# Editing a nanobody against a STAS domain-containing protein

The target is a STAS domain-containing protein from an unclassified Synechococcus.

Target sequence (possibly one domain of the protein): MSSVHVLSPTGILNGESGEALEEQIRTALESTTSPLLVDCSALTFMDSSGFGHLVVALKLARQQQRDLFLCGLSAQLLMVLQLTGTDKVFRMFESRQDCEDSLAATS

Starting nanobody, numbered sequentially along the chain: QVKLEESGGGLVQAGRSLRLSCAASEHLLNFDKMGWFRQAPGKERESVAVISRDGRSTSYADSVKGRFTISRDNAKKTLYLQMNSLKPEDTAVYYCAALSLSSGMKLSWGQGTQVTVSS

Structure prediction before any mutation:
């Protein structure tokens, strides 16, 4: 039994797919009390609009005192987060399995 | 195509200083963020220092706070890293990076300059 709700965007996270991901996160926040995990391992690229939607999703989760985690970031995406300072606000794992293992160990 | 070229690396004794330069092929105001990263042998590339487009916001890795200073000279199209009180653990290849958010999140890198700090 998983203690995390996983969303797995694929391809390019842009304005359209970022908006869709944000809406999926809004829906998940209403339908579950579990922490949320965005698994970025199938993302090949993220533009500024997609990134903006991800930041908005973090704000939504934090406003409701809910956890939103990331995993599977490519090296290039991680460096973008580091340059923008958002690596210090997101809680990140190397993989979905690492996140699930971490949460299982503490519950 | 953006080109970034680092210079100023070398071999230096612990406790001494170096200043790294990064010359850009275009105006620095074209980038939303610029920064320095470093990669030590066998480790992943890590953020060292970041500066905002207007130069007023800077951030540093905890390991270099108080010792390193990032700055920029828009007229010379050059980003700097002043590295004081160098330690052997600062040994790495240092990379200049520039991020443009307005052009679809383009991240540009230099080829790196080696800094070696001997004890």
């Amino acid at each position: 039994m998983s203690s995390v709700h996983v969303l797995s965007p694929t391809g390019i996270l842009n304005g359209e797919s970022g908006e869709a991901l944000e809406e999926q996160i809004r829906t998940a926040l209403e339908s579950t009390t579990s922490p949320l995990l965005v698994d970025c391992s199938a993302l090949t690229f993220m533009d500024s609009s997609g990134f903006g939607h991800l930041v908005v999703a973090l704000k939504l989760a934090r406003q409701q005192q809910r956890d939103l985690f990331l995993c599977g970031l490519s090296a290039q995406l991680l460096m973008v987060l580091q340059l923008t300072g958002t690596d210090k606000v997101f809680r990140m794992f190397e993989s979905r399995q690492d996140c699930e293992d971490s949460l299982a160990a503490t519950s | 195509q953006v080109k970034l070229e680092e210079s100023g690396g070398g071999l230096v004794q612990a406790g001494r200083s170096l200043r790294l330069s990064c010359a850009a092929s275009e105006h620095l105001l074209n980038f939303d963020k610029m920064g320095w990263f470093r990669q030590a042998p066998g480790k992943e590339r890590e953020s060292v220092a970041v500066i905002s487009r207007d130069g007023r916001s800077t951030s540093y890795a905890d390991s270099v706070k108080g010792r390193f200073t990032i700055s920029r000279d828009n007229a010379k199209k050059t980003l700097y890293l002043q590295m004081n009180s160098l330690k052997p653990e600062d040994t790495a290849v240092y990379y200049c990076a520039a991020l443009s958010l307005s052009s679809g999140m383009k991240l540009s890198w230099g080829q790196g300059t080696q800094v070696t700090v001997s004890s």

All structures and binding effects here are computed rather than measured, so they may be mistaken.

## G35L, L99V, G104K and M105H

The mutant carrying G35L, L99V, G104K and M105H is predicted to bind worse than the starting nanobody. Glycines in CDR1 and CDR3 gain sizeable side chains, a leucine shortens, and a methionine becomes a polar ring. Neither design can be placed reliably on the target, so contacts cannot explain the difference. The start remains the incumbent, meaning the best design so far.

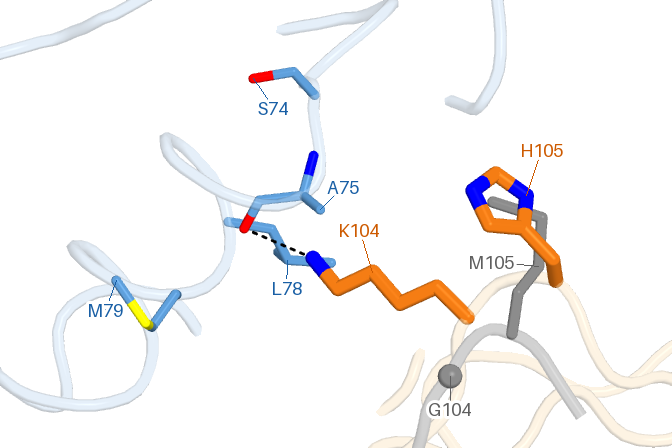
M105H and G104K near target S74, A75, L78 and M79, with the old binder laid onto the new pose (old side chains gray, new ones orange, target residues blue). Here and below, any dashes link polar atoms that lie close in one sampled model; a bond that most other predictions lack is treated as absent in the text.

## L99N and L107V

With L99N and L107V, predicted binding is reduced. Both edits remove hydrophobic surface from CDR3, one by introducing an amide and the other by shortening the side chain. That loss may matter, but the docking is uncertain before and after.

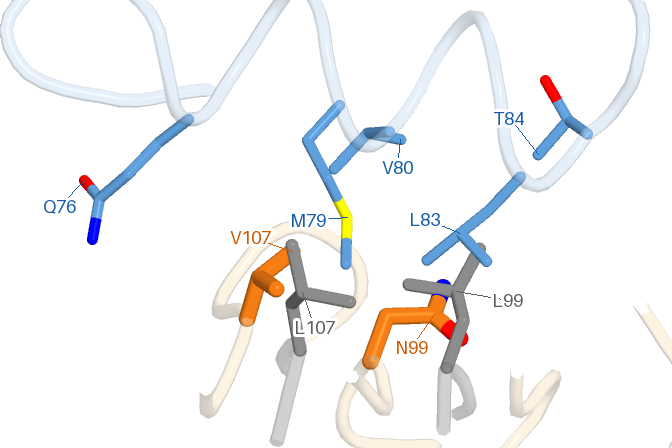
L107V and L99N with target Q76, M79, V80, L83 and T84.

## K33L, V50M and L99W

Combining K33L, V50M and L99W gives a mutant that ranks worse than the incumbent. CDR1 loses a positive charge, while CDR2 and CDR3 receive larger nonpolar side chains. Adding hydrophobic bulk in this way does not help, and there is no dependable pose to show why.

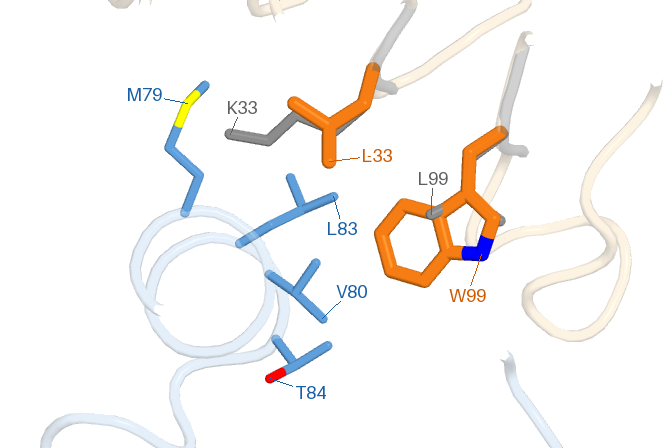
L99W and K33L with target M79, V80, L83 and T84, the old binder laid onto the new pose.

## M105W and L107I

The M105W and L107I mutant is expected to be a weaker binder. In CDR3, a rigid indole replaces the flexible methionine, and the branch point of residue 107 moves closer to the backbone. Their contacts remain uncertain, and neither edit is kept.

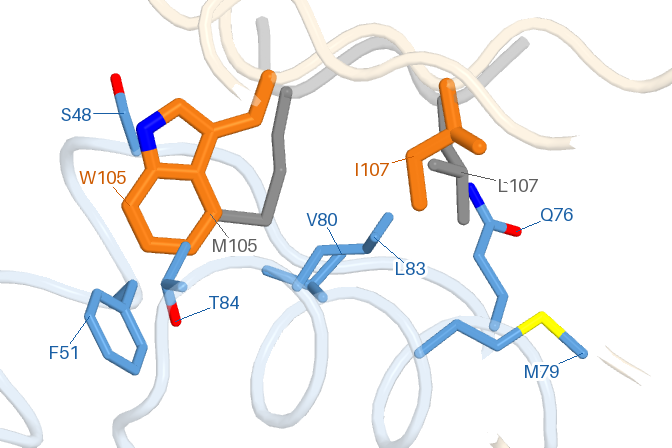
M105W and L107I with target S48, F51, Q76, M79, V80, L83 and T84.

## V50T, M105W and K106R

V50T, M105W and K106R together leave predicted binding about unchanged. Threonine keeps the shape of valine and arginine keeps the charge of lysine, so the tryptophan is the largest change. Without a settled pose, neutral edits are hard to tell from opposing ones. The incumbent stays.

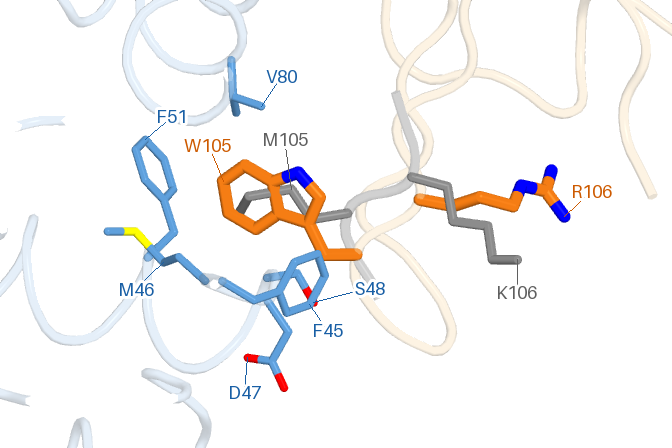
M105W and K106R beside target F45, M46, D47, S48, F51 and V80.

## G35L, A97Y, M105N and L107F

With G35L, A97Y, M105N and L107F, the nanobody comes out behind in the prediction. Two very small residues become bulky, position 105 turns polar, and position 107 turns aromatic. Crowding is possible, although the modelled complex is too uncertain to show it.

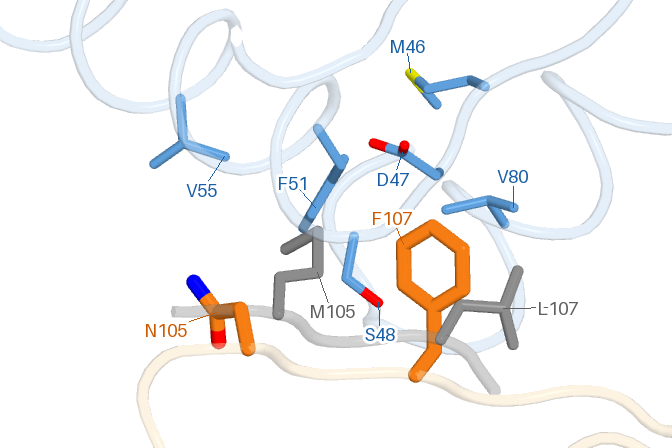
M105N and L107F with target M46, D47, S48, F51, V55 and V80, the old binder laid onto the new pose.

## K33V and L101V

The pair K33V and L101V ranks worse. Each installs a shorter, beta-branched side chain, and the first also removes a charge. The binding geometry is unresolved, leaving the cause open.

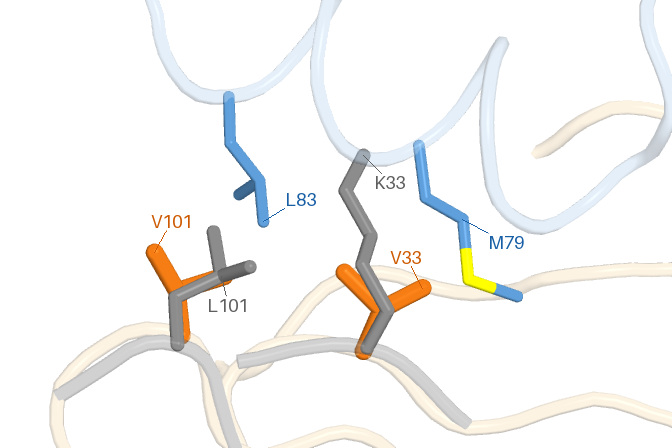
K33V and L101V with target M79 and L83, the old binder laid onto the new pose.

## L99Y and G104I

Introducing L99Y and G104I reduces predicted binding. Tyrosine brings a ring and a hydroxyl to CDR3, while isoleucine restricts a backbone that glycine leaves flexible. No trustworthy contacts separate these effects, and the starting nanobody is still the incumbent.

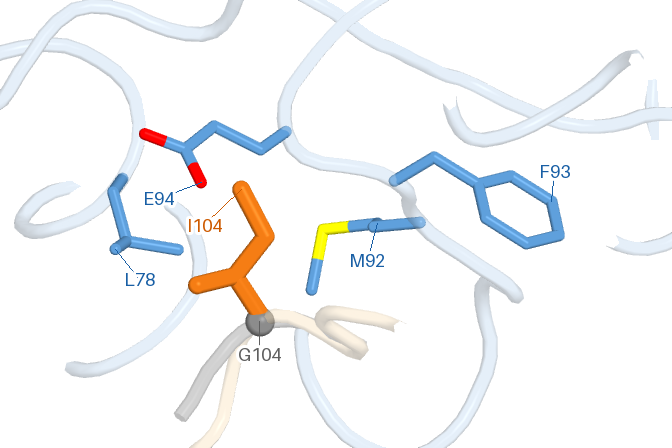
G104I with target L78, M92, F93 and E94, the old binder laid onto the new pose.

## G104N, K106R and L107I

The mutant with G104N, K106R and L107I is predicted to bind better, and it adopts a well-defined pose. Binder I107 rests against M79, V80 and L83, a nonpolar patch on a target helix that suits a branched hydrocarbon. Binder N104 lies against target F45, while R106 only grazes target Q76.

L107I and K106R have each appeared with other partners without a gain, so the benefit may come from N104 or from the combination. All three edits pass into the new incumbent.

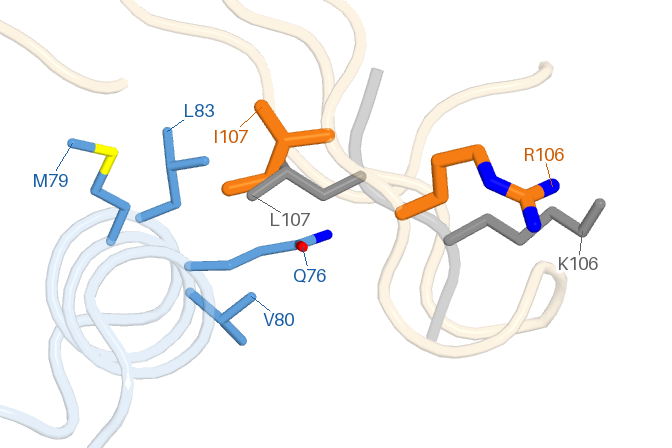
L107I and K106R with target Q76, M79, V80 and L83.

## V50T, S59N and M105W

Adding V50T, S59N and M105W makes the design rank far worse. In the incumbent, V50 leans on target L83, S59 forms a hydrogen bond to target K88, and M105 nestles among target M46, D47, S48, F51 and V80. The mutant alters all these sites at once and loses its defined pose, so no single edit can be blamed.

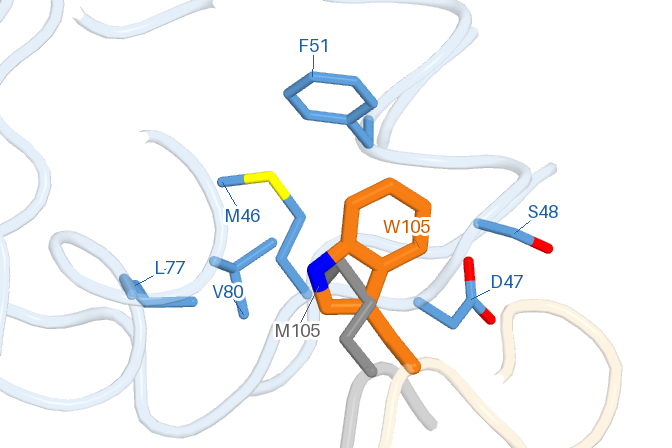
M105W among target M46, D47, S48, F51, L77 and V80.

## V50E, S59K, L101I and M105P

V50E, S59K, L101I and M105P yield what is expected to be a weaker binder. The mutant has no reliable placement, but the old contacts suggest reasons. Glutamate would put a charge against target L83, and lysine would face the like charge of target K88. Proline would constrain CDR3 and lack the reach of methionine. Binder L101 has only a faint contact with target S48 to lose.

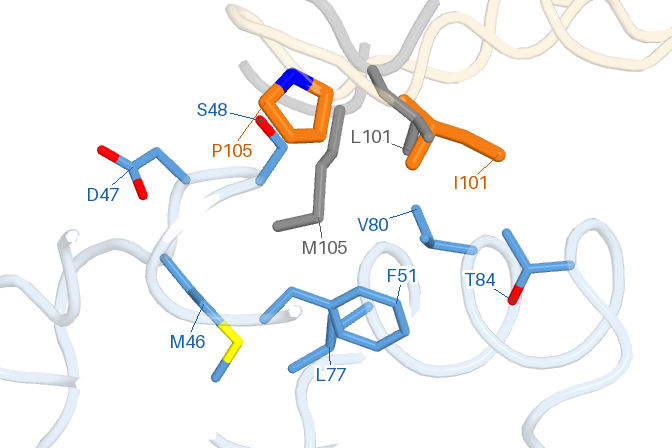
M105P and L101I laid onto the earlier design's pose, with target M46, D47, S48, F51, L77, V80 and T84.

## K33Y and M105W

The K33Y and M105W mutant comes out behind in the prediction. Large aromatics replace a lysine that just brushes target L83 and a methionine fitted against target F51, V80 and their neighbours. The docking becomes uncertain, so the contacts do not reveal which ring, if either, fits poorly.

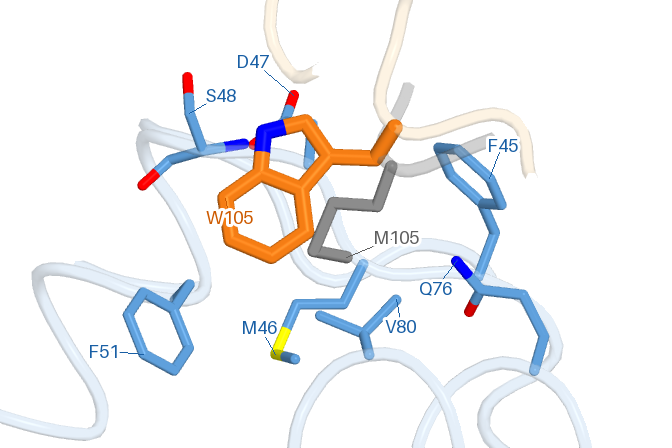
M105W with target F45, M46, D47, S48, F51, Q76 and V80.

## L101Q and M105W

With L101Q and M105W, predicted binding is greatly improved. Where the binder's leucine hardly reaches target S48, the glutamine amide forms a hydrogen bond with it. W105 keeps the methionine's contacts with target D47, S48, F51 and V80, giving up M46 and adding T84. Elsewhere, binder K33 settles against target T84 and binder R106 against target F45, although the hydrogen bond from binder S59 to target K88 is lost.

No earlier mutant containing M105W outranks its incumbent, so the value of the indole appears to depend on its surroundings. One inference is that Q101 steadies the loop where the ring can fit, but neither edit is tested alone. Both are carried forward.

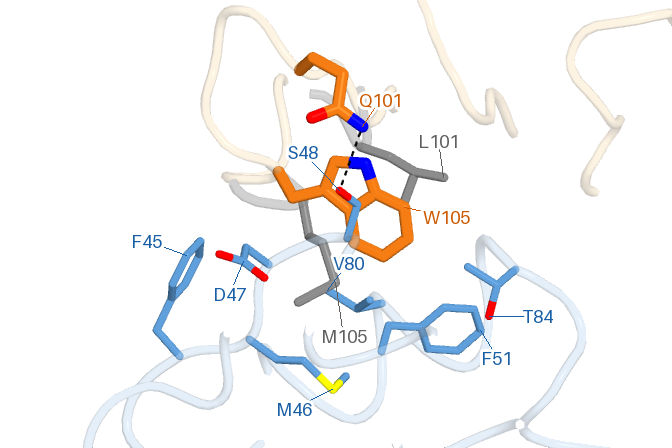
M105W and L101Q with target F45, M46, D47, S48, F51, V80 and T84.

## G35H, Q101T, N104R and W105L

The combination G35H, Q101T, N104R and W105L is predicted to bind far worse, and its position on the target is unclear. Threonine may be too short to keep the hydrogen bond to target S48, and leucine offers less surface than the indole. Larger side chains also replace G35, which skims target L83, and N104, which now lightly touches target F45 and D47.

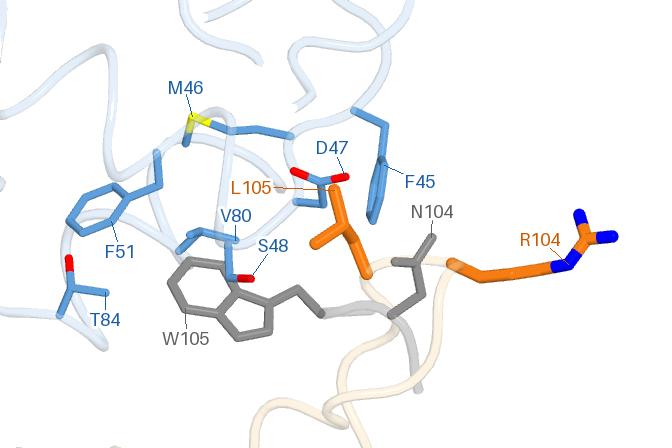
W105L and N104R laid onto the earlier design's pose, with target F45, M46, D47, S48, F51, V80 and T84.

## L99R, N104D, W105Q and R106H

Predicted binding falls sharply with L99R, N104D, W105Q and R106H. Only the incumbent has a pose that can be interpreted. There, arginine at 99 would bring a charge to target V80 and L83, and aspartate at 104 would approach the negative charge of target D47. Glutamine would remove the aromatic surface beside target F51, and histidine might not reach target F45 as R106 does.

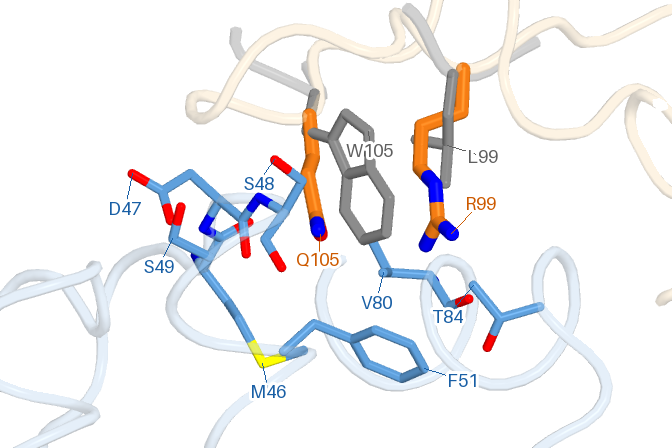
W105Q and L99R laid onto the earlier design's pose, with target M46, D47, S48, S49, F51, V80 and T84.

## L99G, N104G, W105Y and I107F

The mutant bearing L99G, N104G, W105Y and I107F ranks far worse, and its pose shifts. Whereas L99 presses on target V80 and L83, glycine merely brushes L83 and T84. Binder G104 has no lasting contact. Y105 keeps target F51 but otherwise meets V55 and T86, and F107 holds target V80 while losing M79 and L83.

Binder K33 also leaves target T84, and framework residues F37 and S47 leave target Q82. The edits together seem to loosen the grip on the helix, even at unedited positions.

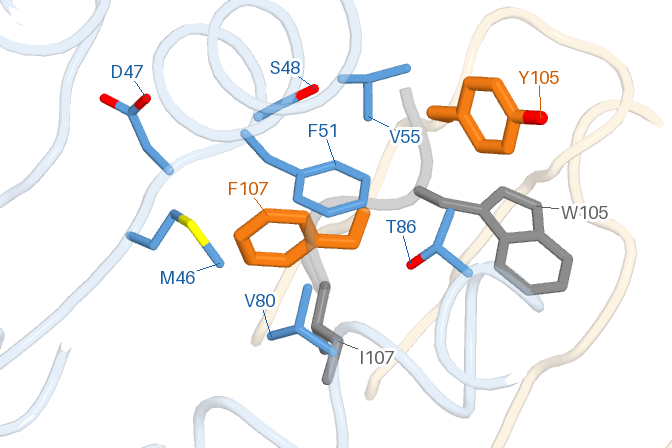
W105Y and I107F with target M46, D47, S48, F51, V55, V80 and T86, the old binder laid onto the new pose.

## W105M, R106K and I107V

With W105M, R106K and I107V, the design is expected to be a much weaker binder. Each edit keeps the broad character of its residue but reduces its size: W105 against target F51 and its neighbours, R106 against target F45, and I107 against target M79, V80 and L83. The pose becomes ill-defined, perhaps because these losses of surface add up.

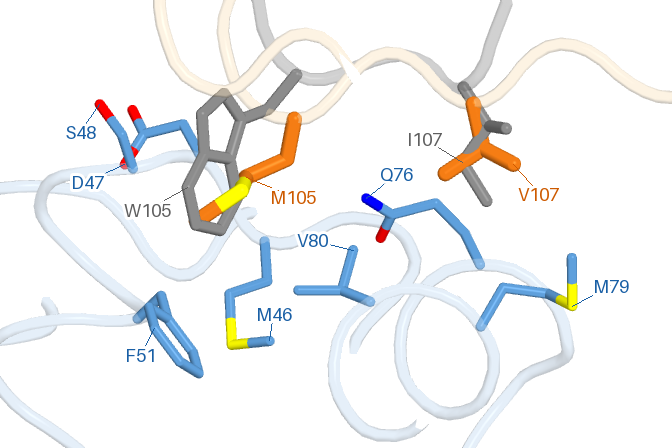
W105M and I107V with target M46, D47, S48, F51, Q76, M79 and V80.

## N30S, K33Y, V50T and S103G

N30S, K33Y, V50T and S103G together come out ahead in the prediction. Y33 meets target L83 and T84 as the lysine does, but with an uncharged ring that may suit this surface better. T50 preserves the valine's contact with target L83, and binder S59 now rests against target K88. Binder positions 30 and 103 make no consistent contact before or after, so any effect there is probably indirect.

K33Y and V50T also occur in lower-ranking mutants, which cautions against crediting either alone. All four edits enter the incumbent.

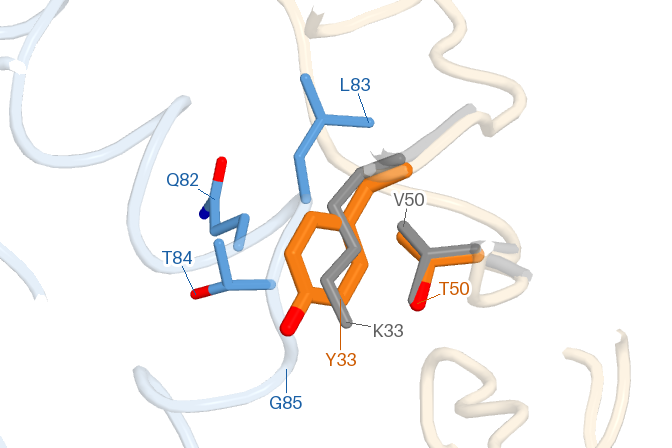
K33Y and V50T with target Q82, L83, T84 and G85.

## T50M and W105G

The T50M and W105G mutant is predicted to bind far worse. Glycine removes the whole side chain that spans target D47, S48, F51, V80 and T84, while methionine lengthens the residue facing target L83. Losing the indole is a plausible cause, but the edits come together and the mutant cannot be docked with confidence. The incumbent stands.

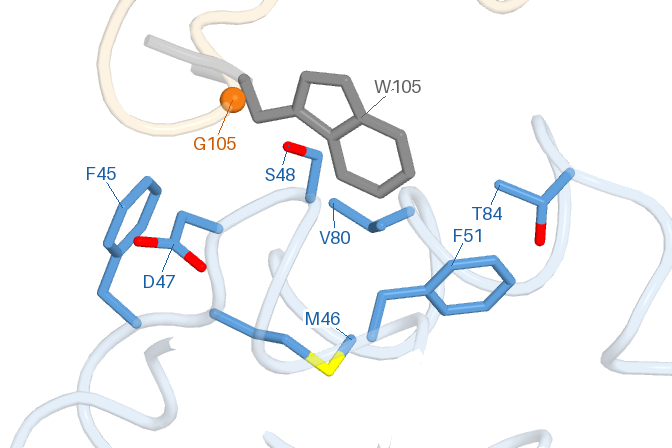
W105G laid onto the earlier design's pose, with target F45, M46, D47, S48, F51, V80 and T84.

## The resulting nanobody

The best design overall carries N30S, K33Y, V50T, L101Q, S103G, G104N, M105W, K106R and L107I. It is predicted to bind far better than the start, with a confidently modelled interface.

Final sequence: QVKLEESGGGLVQAGRSLRLSCAASEHLLSFDYMGWFRQAPGKERESVATISRDGRSTSYADSVKGRFTISRDNAKKTLYLQMNSLKPEDTAVYYCAALSQSGNWRISWGQGTQVTVSS

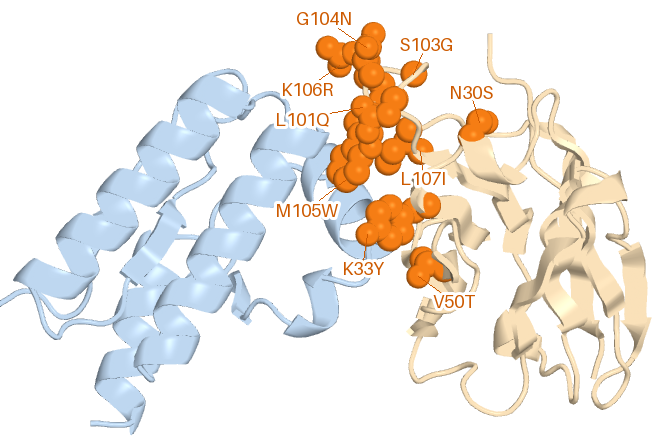
The whole final complex, with the target pale blue, the binder pale orange and the side chains that differ from the start as orange spheres.

## What this target wants from a binder

The predictions favor largely nonpolar cover for the target's helical patch of M79, V80 and L83. Binder L99 and I107 supply medium-sized aliphatic side chains, supported by a small A97, an aromatic Y33 and a compact T50. The framework contributes too: F37 and W109 meet target M79, and F37 and S47 meet target Q82. Target K88 touches binder S59 and forms a backbone hydrogen bond with binder Y60.

Around target S48 and F51, the favored arrangement is tryptophan at binder position 105 together with a hydrogen-bonding glutamine at 101. Beside them, the long arginine at 106 reaches target F45.

The predictions disfavor combinations that put charge at binder positions 50 or 99, replace L99, enlarge G35, or shrink W105 once Q101 is present. Every mutant changes several residues, so these preferences are best applied as sets of side chains that fit together.